The target is a HEAT repeat domain-containing protein from Geobacteraceae.

Target sequence: MLREAKAAKLIEWFCKAAIRHAEAMENLQEEVSAAQVEDLDRFYAAVLREGALDLFLTLLDNEDVRVAGMAAVYAIREEPDRCREVLMRLSTTLPGLTGFRAQAALERWDSGDWNK

Starting nanobody, numbered sequentially rather than by an antibody scheme: EVQLVESGGGVVQPGGSLRLSCAASGFTFSRYVLYWYRQAAGIERELIAAITTLGVPHYVDSVKGRFTISRDNSENTMYLQMNSLRAEDTGLYYCARTPPSATPRFAYVPRVDSWGQGTLVTVSS

This is the structural model for those sequences.
Amino acid sequence: MLREAKAAKLIEWFCKAAIRHAEAMENLQEEVSAAQVEDLDRFYAAVLREGALDLFLTLLDNEDVRVAGMAAVYAIREEPDRCREVLMRLSTTLPGLTGFRAQAALERWDSGDWNK
Amino acid sequence: EVQLVESGGGVVQPGGSLRLSCAASGFTFSRYVLYWYRQAAGIERELIAAITTLGVPHYVDSVKGRFTISRDNSENTMYLQMNSLRAEDTGLYYCARTPPSATPRFAYVPRVDSWGQGTLVTVSS
Repeated sequence: MLREAKAAKLIEWFCKAAIRHAEAMENLQEEVSAAQVEDLDRFYAAVLREGALDLFLTLLDNEDVRVAGMAAVYAIREEPDRCREVLMRLSTTLPGLTGFRAQAALERWDSGDWNK
Repeated sequence: EVQLVESGGGVVQPGGSLRLSCAASGFTFSRYVLYWYRQAAGIERELIAAITTLGVPHYVDSVKGRFTISRDNSENTMYLQMNSLRAEDTGLYYCARTPPSATPRFAYVPRVDSWGQGTLVTVSS
């Protein structure tokens, strides 16, 4: 079994689902966006099972902010400082709903009142 | 139990103003991102404004500059100040929040789990 090839596929699938989620949100396609969240959850869980977190974290530097932001909210429990920095950057530099969502996620993390 | 109760709707002429309120109970209000949606006859509900826990707002283009969202965490109430109202603003206005969640992900990928019953705004001459 080629662990690197499996990890690369999971990360590719995560990226595609993040983009499809953002598109569904822009088009108000609630059922499509919910389906992407299910996929994102499964792909991230598999990334962790395969021990591929380090490769996944390269998504934090992805030029597509839809990917970087989604990666940050998924990995924030594992790498809080890096993911928090991504969310801060997105919230301060991006207009519209993308920046708003990053700000909301950052506030939720910083509140400290959610189950860790 | 979670309750969201909208009020302040009414009939107003074009160019007029209304202030909507959303009174909340049954949850820790200050910890939730909150939303205003509206629904005109024959179309789906649309997001019009949102506000983070710390009061950072977002508006869709059609209401930007005319509507102001705010929240008062000490009174468990969110507001929508609507100025320069137009006929196309007519509709049923809902407040909403996300589902209870232990992760920042739900604040980032919002999904409404609780709605009010709505307050009707009619803009007509």

All structures and binding outcomes here were computed, and none has been measured.

## Step 1: positions 56 and 104

Against the starting template, V56→Y/P104→L likely tied on predicted binding. In CDR2, tyrosine kept valine's contact with target Q103 and extended to G99 and F100. In CDR3, proline had nestled among target I76, A105, R108, W109 and W114, and leucine let go of I76 and A105. A gain in one loop may have offset a loss in the other, and the template was unchanged.

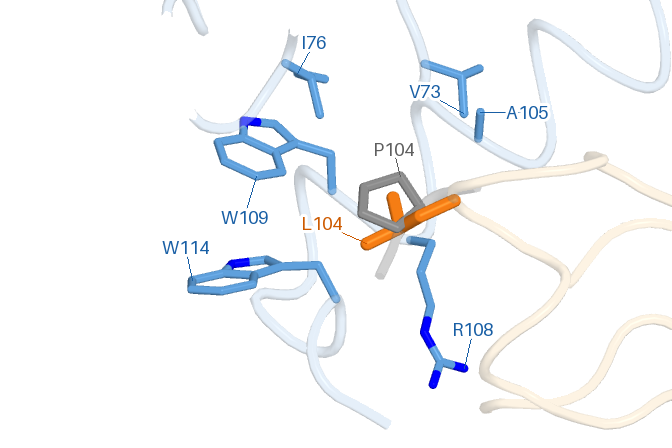
P104→L, with the old side chain in gray, the new one in orange, and target residues including I76, A105, R108, W109 and W114 in blue. Only one of the repeated predictions is pictured each time, with dashes for its possible hydrogen bonds; the text goes by what most predictions agree on, which may be fewer bonds.

## Step 2: positions 52 and 101

Relative to the template, T52→N/S101→Y made the predicted interaction far weaker. Binder T52 had rested against target F100, A104 and E107 and hydrogen-bonded to that glutamate, while binder S101 made a backbone hydrogen bond to target R108. The variant could not be placed reliably on the target, so its contacts offered no explanation. Both substitutions were discarded.

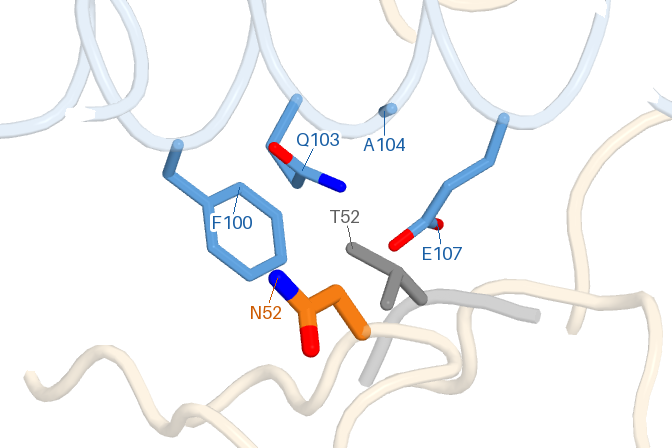
T52→N, with target F100, Q103, A104 and E107.

## Step 3: positions 53 and 108

With T53→F/Y108→L, the nanobody was predicted to bind about equally well. Phenylalanine gave up threonine's side-chain hydrogen bond to target E107, but kept the backbone bond and leaned on E107 and R108. Binder Y108 had filled a pocket lined by target G69, M70, V73, R101, A102 and A105. Leucine reached only V73 and R101, preserving the backbone bond to R101. A new salt bridge from binder R111 to target E30 may have helped compensate. The template stood.

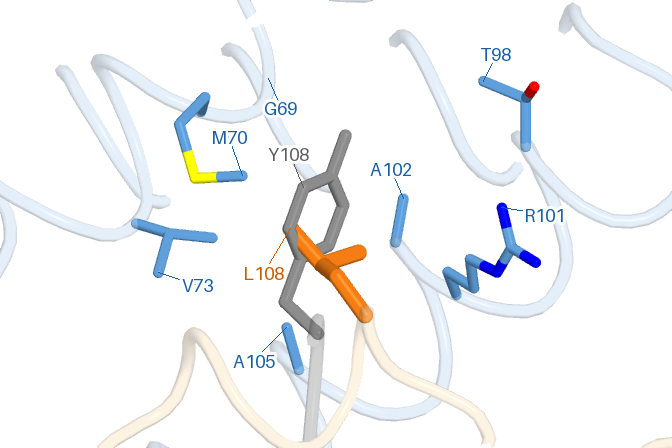
Binder Y108→L, among target G69, M70, V73, R101, A102 and A105.

## Step 4: positions 103 and 104

T103→S/P104→L was expected to leave binding much as it was. Binder position 103 only grazed the target as either threonine or serine. Leucine this time lay against target V73, A105, R108 and W114, without proline's contacts to I76 and W109. As in step 1, this largely nonpolar patch seemed to accept another aliphatic side chain, but neither substitution was carried forward.

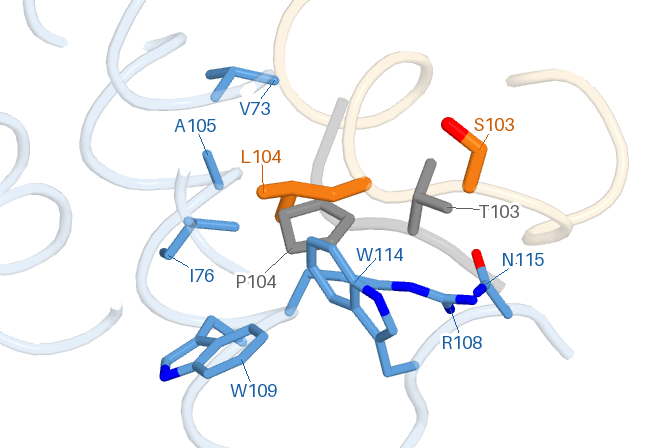
T103→S/P104→L, near target V73, I76, A105, R108, W109 and W114.

## Step 5: positions 54 and 105

L54→K/R105→T likely drew level with the template in computed binding. Lysine retained leucine's packing and backbone hydrogen bond with target E107, a bond that needs no particular side chain. Threonine lost the arginine's salt bridge to target D41 and its contact with Y74. The nanobody shifted, bringing its F106 onto target G69 and M70, which may have made up the difference. The template was retained.

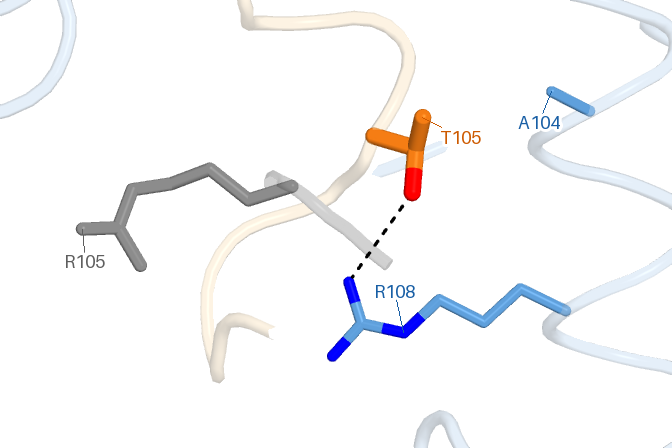
R105→T, with the old binder laid onto the new pose beside target A104 and R108.

## Step 6: positions 101 and 110

Compared with the template, S101→N/P110→L made the modelled interaction stronger. Binder P110 had touched only target M25, whereas leucine also reached L97, F100 and R101. Asparagine lost serine's backbone bond to target R108 and merely brushed W114, although neighbouring binder T103 now settled against that tryptophan. Fuller coverage of a hydrophobic surface by leucine is the more plausible cause, but the substitutions were not tested separately. Both entered the template.

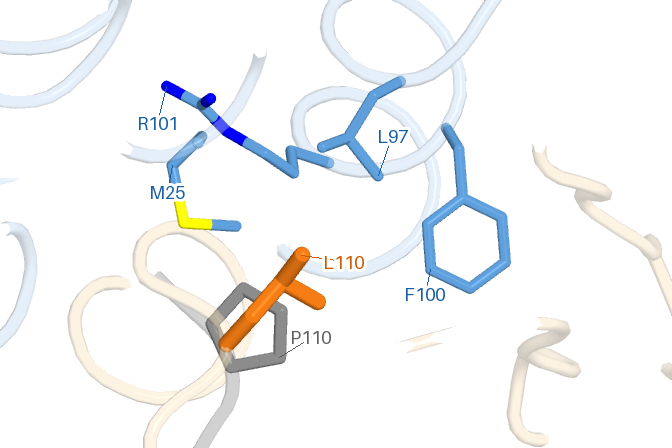
P110→L, with target M25, L97, F100 and R101.

## Step 7: positions 58 and 109

With H58→F/V109→F, the nanobody was predicted to bind better. Binder F58 met the same target residues as histidine had, G96, L97 and F100, with a less polar ring that should suit them. Binder F109 kept valine's contacts with target H21, V37 and M70 and added Y74. Nearby, binder R105 gained a contact with target V73 and a hydrogen bond to the backbone of Y74. Either ring could have helped by burying nonpolar surface, and both were carried forward.

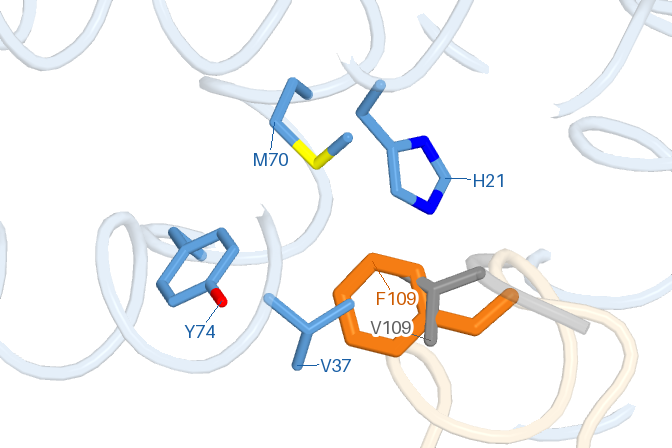
V109→F, among target H21, V37, M70 and Y74.

## Step 8: positions 33 and 111

V33→I/R111→M was expected to improve binding. In CDR1, valine had touched target F100, and the larger isoleucine met target A104 instead. Binder P104 also regained a contact with target R108 that had lapsed in step 7. Neither arginine nor methionine at binder position 111 engaged the target consistently, so the contacts explain little of the gain. This variant became the template.

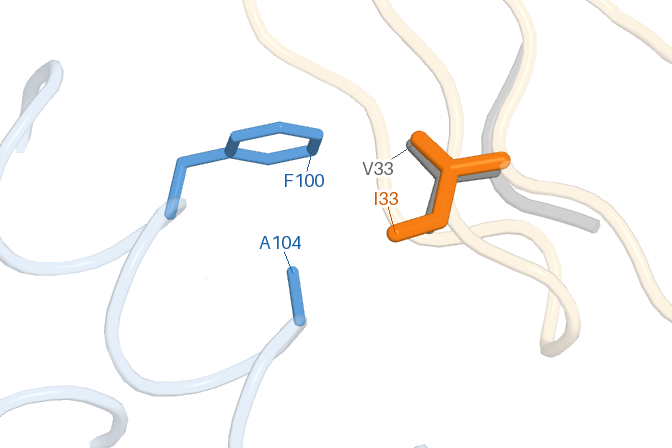
V33→I, beside target F100 and A104.

## Step 9: positions 58 and 109

Against the new template, F58→A/F109→P likely lost by a wide margin on predicted binding. Alanine still touched target F100 but could not reach G96 or L97, and proline kept target H21 and V37 while losing M70 and Y74. New contacts from binder I33 and L47, to target F100 and L97 respectively, were evidently insufficient. Removing both rings probably left hydrophobic surface uncovered, and proline may also have constrained CDR3. The phenylalanines stayed.

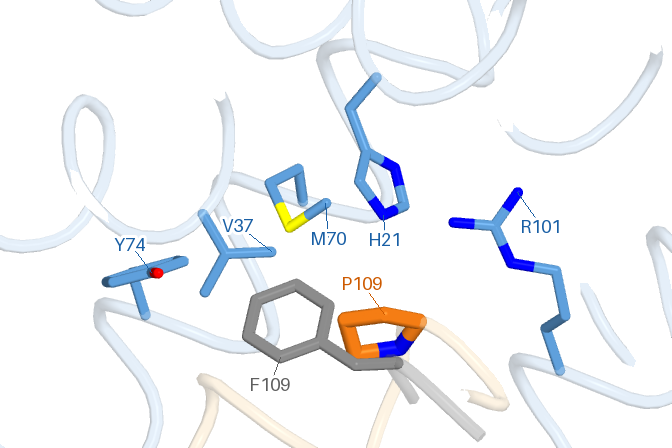
F109→P, with target H21, V37, M70, Y74 and R101.

## Step 10: positions 58 and 107

Relative to the template, F58→Y/A107→V made the predicted interaction neither clearly stronger nor weaker. Tyrosine covered target G96, L97 and F100 as phenylalanine had, suggesting that the ring mattered more than the hydroxyl. Valine kept alanine's contact with target A104 and added R108, while binder E44 came close to the similarly charged target E30. The pair was not adopted.

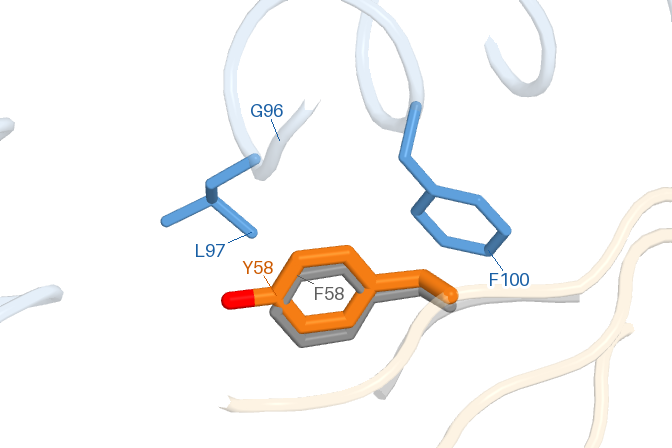
F58→Y, beside target G96, L97 and F100.

## Step 11: positions 52 and 108

With T52→R/Y108→D, the nanobody was predicted to bind far worse. No dependable arrangement of the complex emerged, so any explanation rests on the old contacts. A long, charged arginine replaced the compact threonine beside target F100, A104 and E107, and a carboxylate replaced the ring in the mostly nonpolar pocket around target M70 and V73. Either could have been disruptive, and both were dropped.

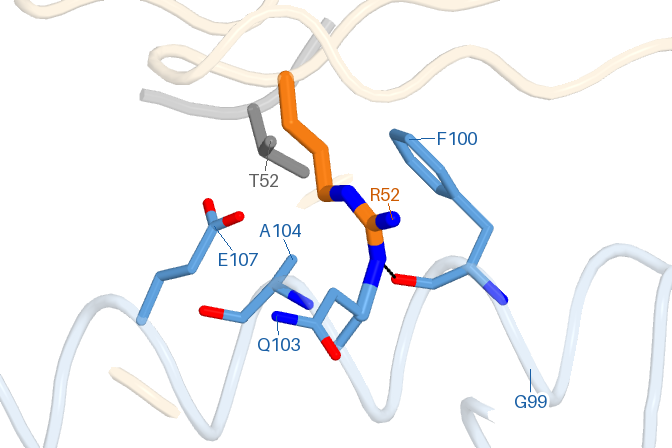
T52→R, with target G99, F100, Q103, A104 and E107.

## Step 12: positions 108 and 109

Y108→H/F109→Y was expected to weaken binding greatly. Histidine kept target M70, V73 and the backbone bond to R101, but no longer packed against G69, R101, A102 or A105. Tyrosine at binder position 109 held target V37 and picked up M25, losing H21, M70 and Y74. Since leucine at 108 had also shed contacts in a variant that tied, added polarity at these adjacent positions may have mattered more than size. The template was kept.

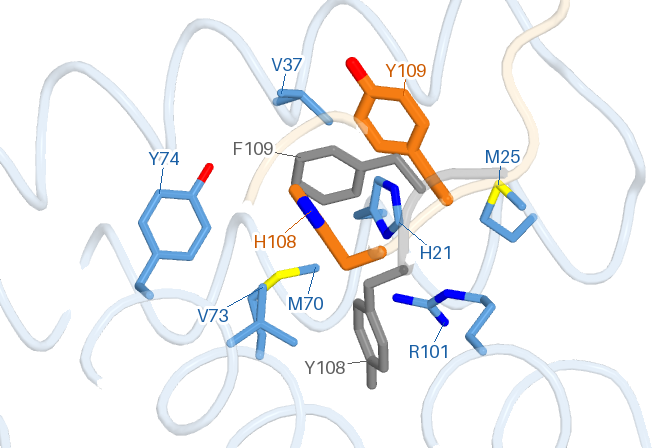
Y108→H/F109→Y, among target H21, M25, V37, M70, V73, Y74 and R101.

## Step 13: positions 53 and 108

T53→R/Y108→D likely fell far behind the template in computed binding. Arginine lost threonine's side-chain bond to target E107 but kept the backbone one, adding a hydrogen bond to target S111 and a salt bridge with D113. Aspartate made no lasting contact with the target, and the nanobody shifted so that its F106 met target M70 and V73. Together with step 11, this suggests that the pocket accommodates a carboxylate poorly, although Y108→D was never tried alone. The variant was set aside.

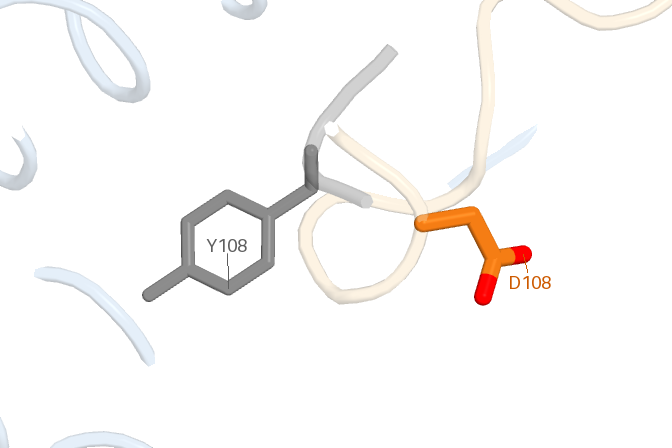
Y108→D, with the old binder laid onto the new pose and no target residue near enough to draw.

## Step 14: positions 53 and 105

Compared with the template, T53→K/R105→Y made the modelled interaction much weaker. Lysine also traded the side-chain bond to target E107 for bonds to S111 and D113, and it brought a positive charge close to target R108. Tyrosine touched target V73 in place of the arginine's salt bridge with D41 and contact with Y74. That bridge had been dispensable in step 5, so suspicion falls on the lysine or on the fit of the bulky tyrosine. Neither was kept.

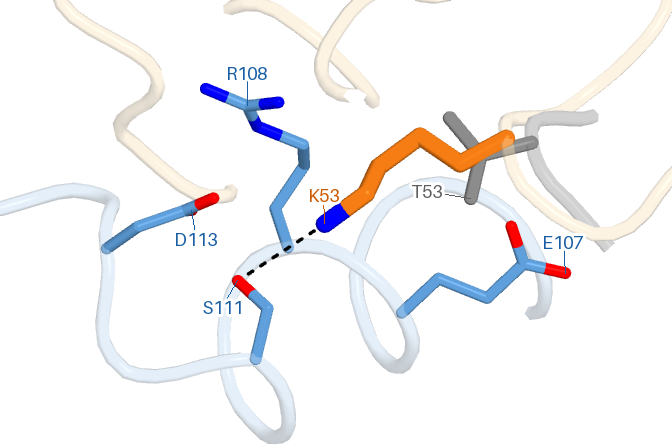
T53→K, near target E107, R108, S111 and D113.

## Step 15: positions 53 and 110

With T53→K/L110→W, the nanobody was predicted to bind much worse. Lysine again bonded to target S111 and D113 while crowding the charge of R108. Tryptophan kept target M25 but exchanged leucine's contacts with F100 and R101 for L28 and L97, and binder F109 came away from target H21. Every variant with a positive charge at position 53 had now fared badly, though each carried another plausible liability. The template stood.

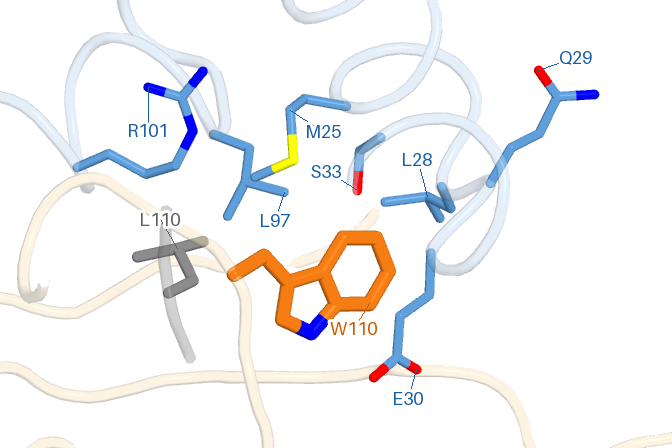
L110→W, with target residues including M25, L28, L97 and R101.

## Step 16: positions 31 and 54

R31→G/L54→R was expected to leave binding essentially unchanged. Glycine removed a salt bridge with target D113, but also a close approach to the positively charged target K116, and these effects may have cancelled. Arginine at 54 preserved leucine's packing and backbone bond with target E107, as lysine had in step 5. The substitutions were not retained.

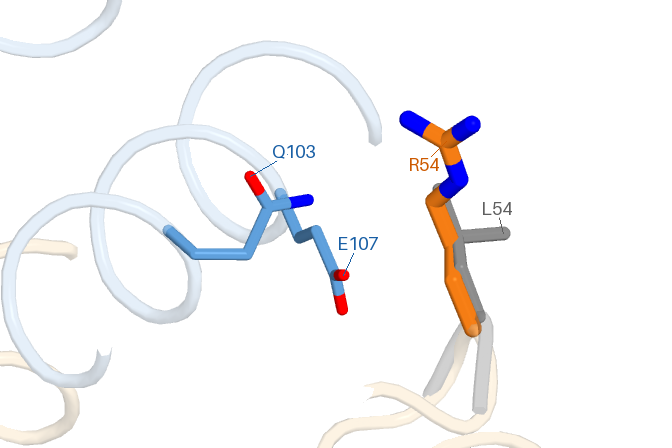
L54→R, beside target Q103 and E107.

## The best design

The template from step 8 ranked highest, with a confidently modelled interface and far better predicted binding than the start. It carried V33→I/H58→F/S101→N/V109→F/P110→L/R111→M.

Final sequence: EVQLVESGGGVVQPGGSLRLSCAASGFTFSRYILYWYRQAAGIERELIAAITTLGVPFYVDSVKGRFTISRDNSENTMYLQMNSLRAEDTGLYYCARTPPNATPRFAYFLMVDSWGQGTLVTVSS

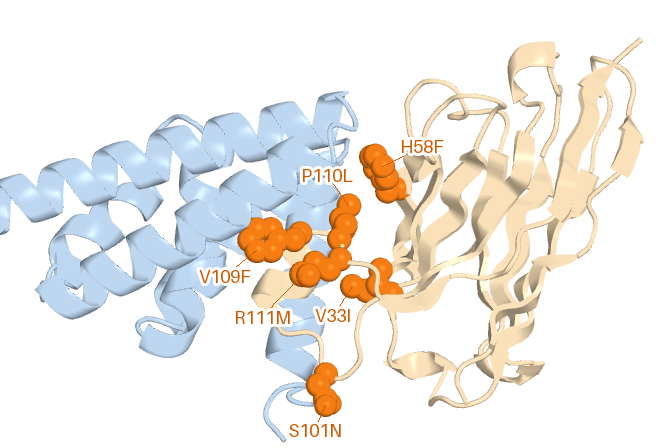
The final complex, with the target in pale blue, the binder in pale orange and the side chains that differ from the start as orange spheres.

## What the target wants

The predictions favored a hydrophobic stretch in CDR3: binder Y108 in the pocket around target M70, V73 and R101, binder F109 against target H21, V37, M70 and Y74, and binder L110 across target M25, F100 and R101. Leucine appeared tolerable at 108. In CDR2, they favored phenylalanine or tyrosine at 58 over target G96, L97 and F100, a compact threonine at 52 bonded to target E107, and an uncharged residue at 53. The backbone at 53 and 54 also held that glutamate.

Binder positions 31, 54, 56, 103, 104 and 107 accepted the alternatives tried. Salt bridges seemed to count for less than nonpolar fit, since those to target D41 and D113 could each be lost in a variant that tied.

The predictions disfavored variants that stripped the rings from binder 58 and 109, made 108 and 109 more polar, replaced T52, or put a positive charge at 53, as well as those with tyrosine at 101 or 105 or tryptophan at 110. All substitutions came in pairs, so the firmest warnings are those that recurred with different partners: aspartate at 108, lysine or arginine at 53, and the loss of threonine at 52.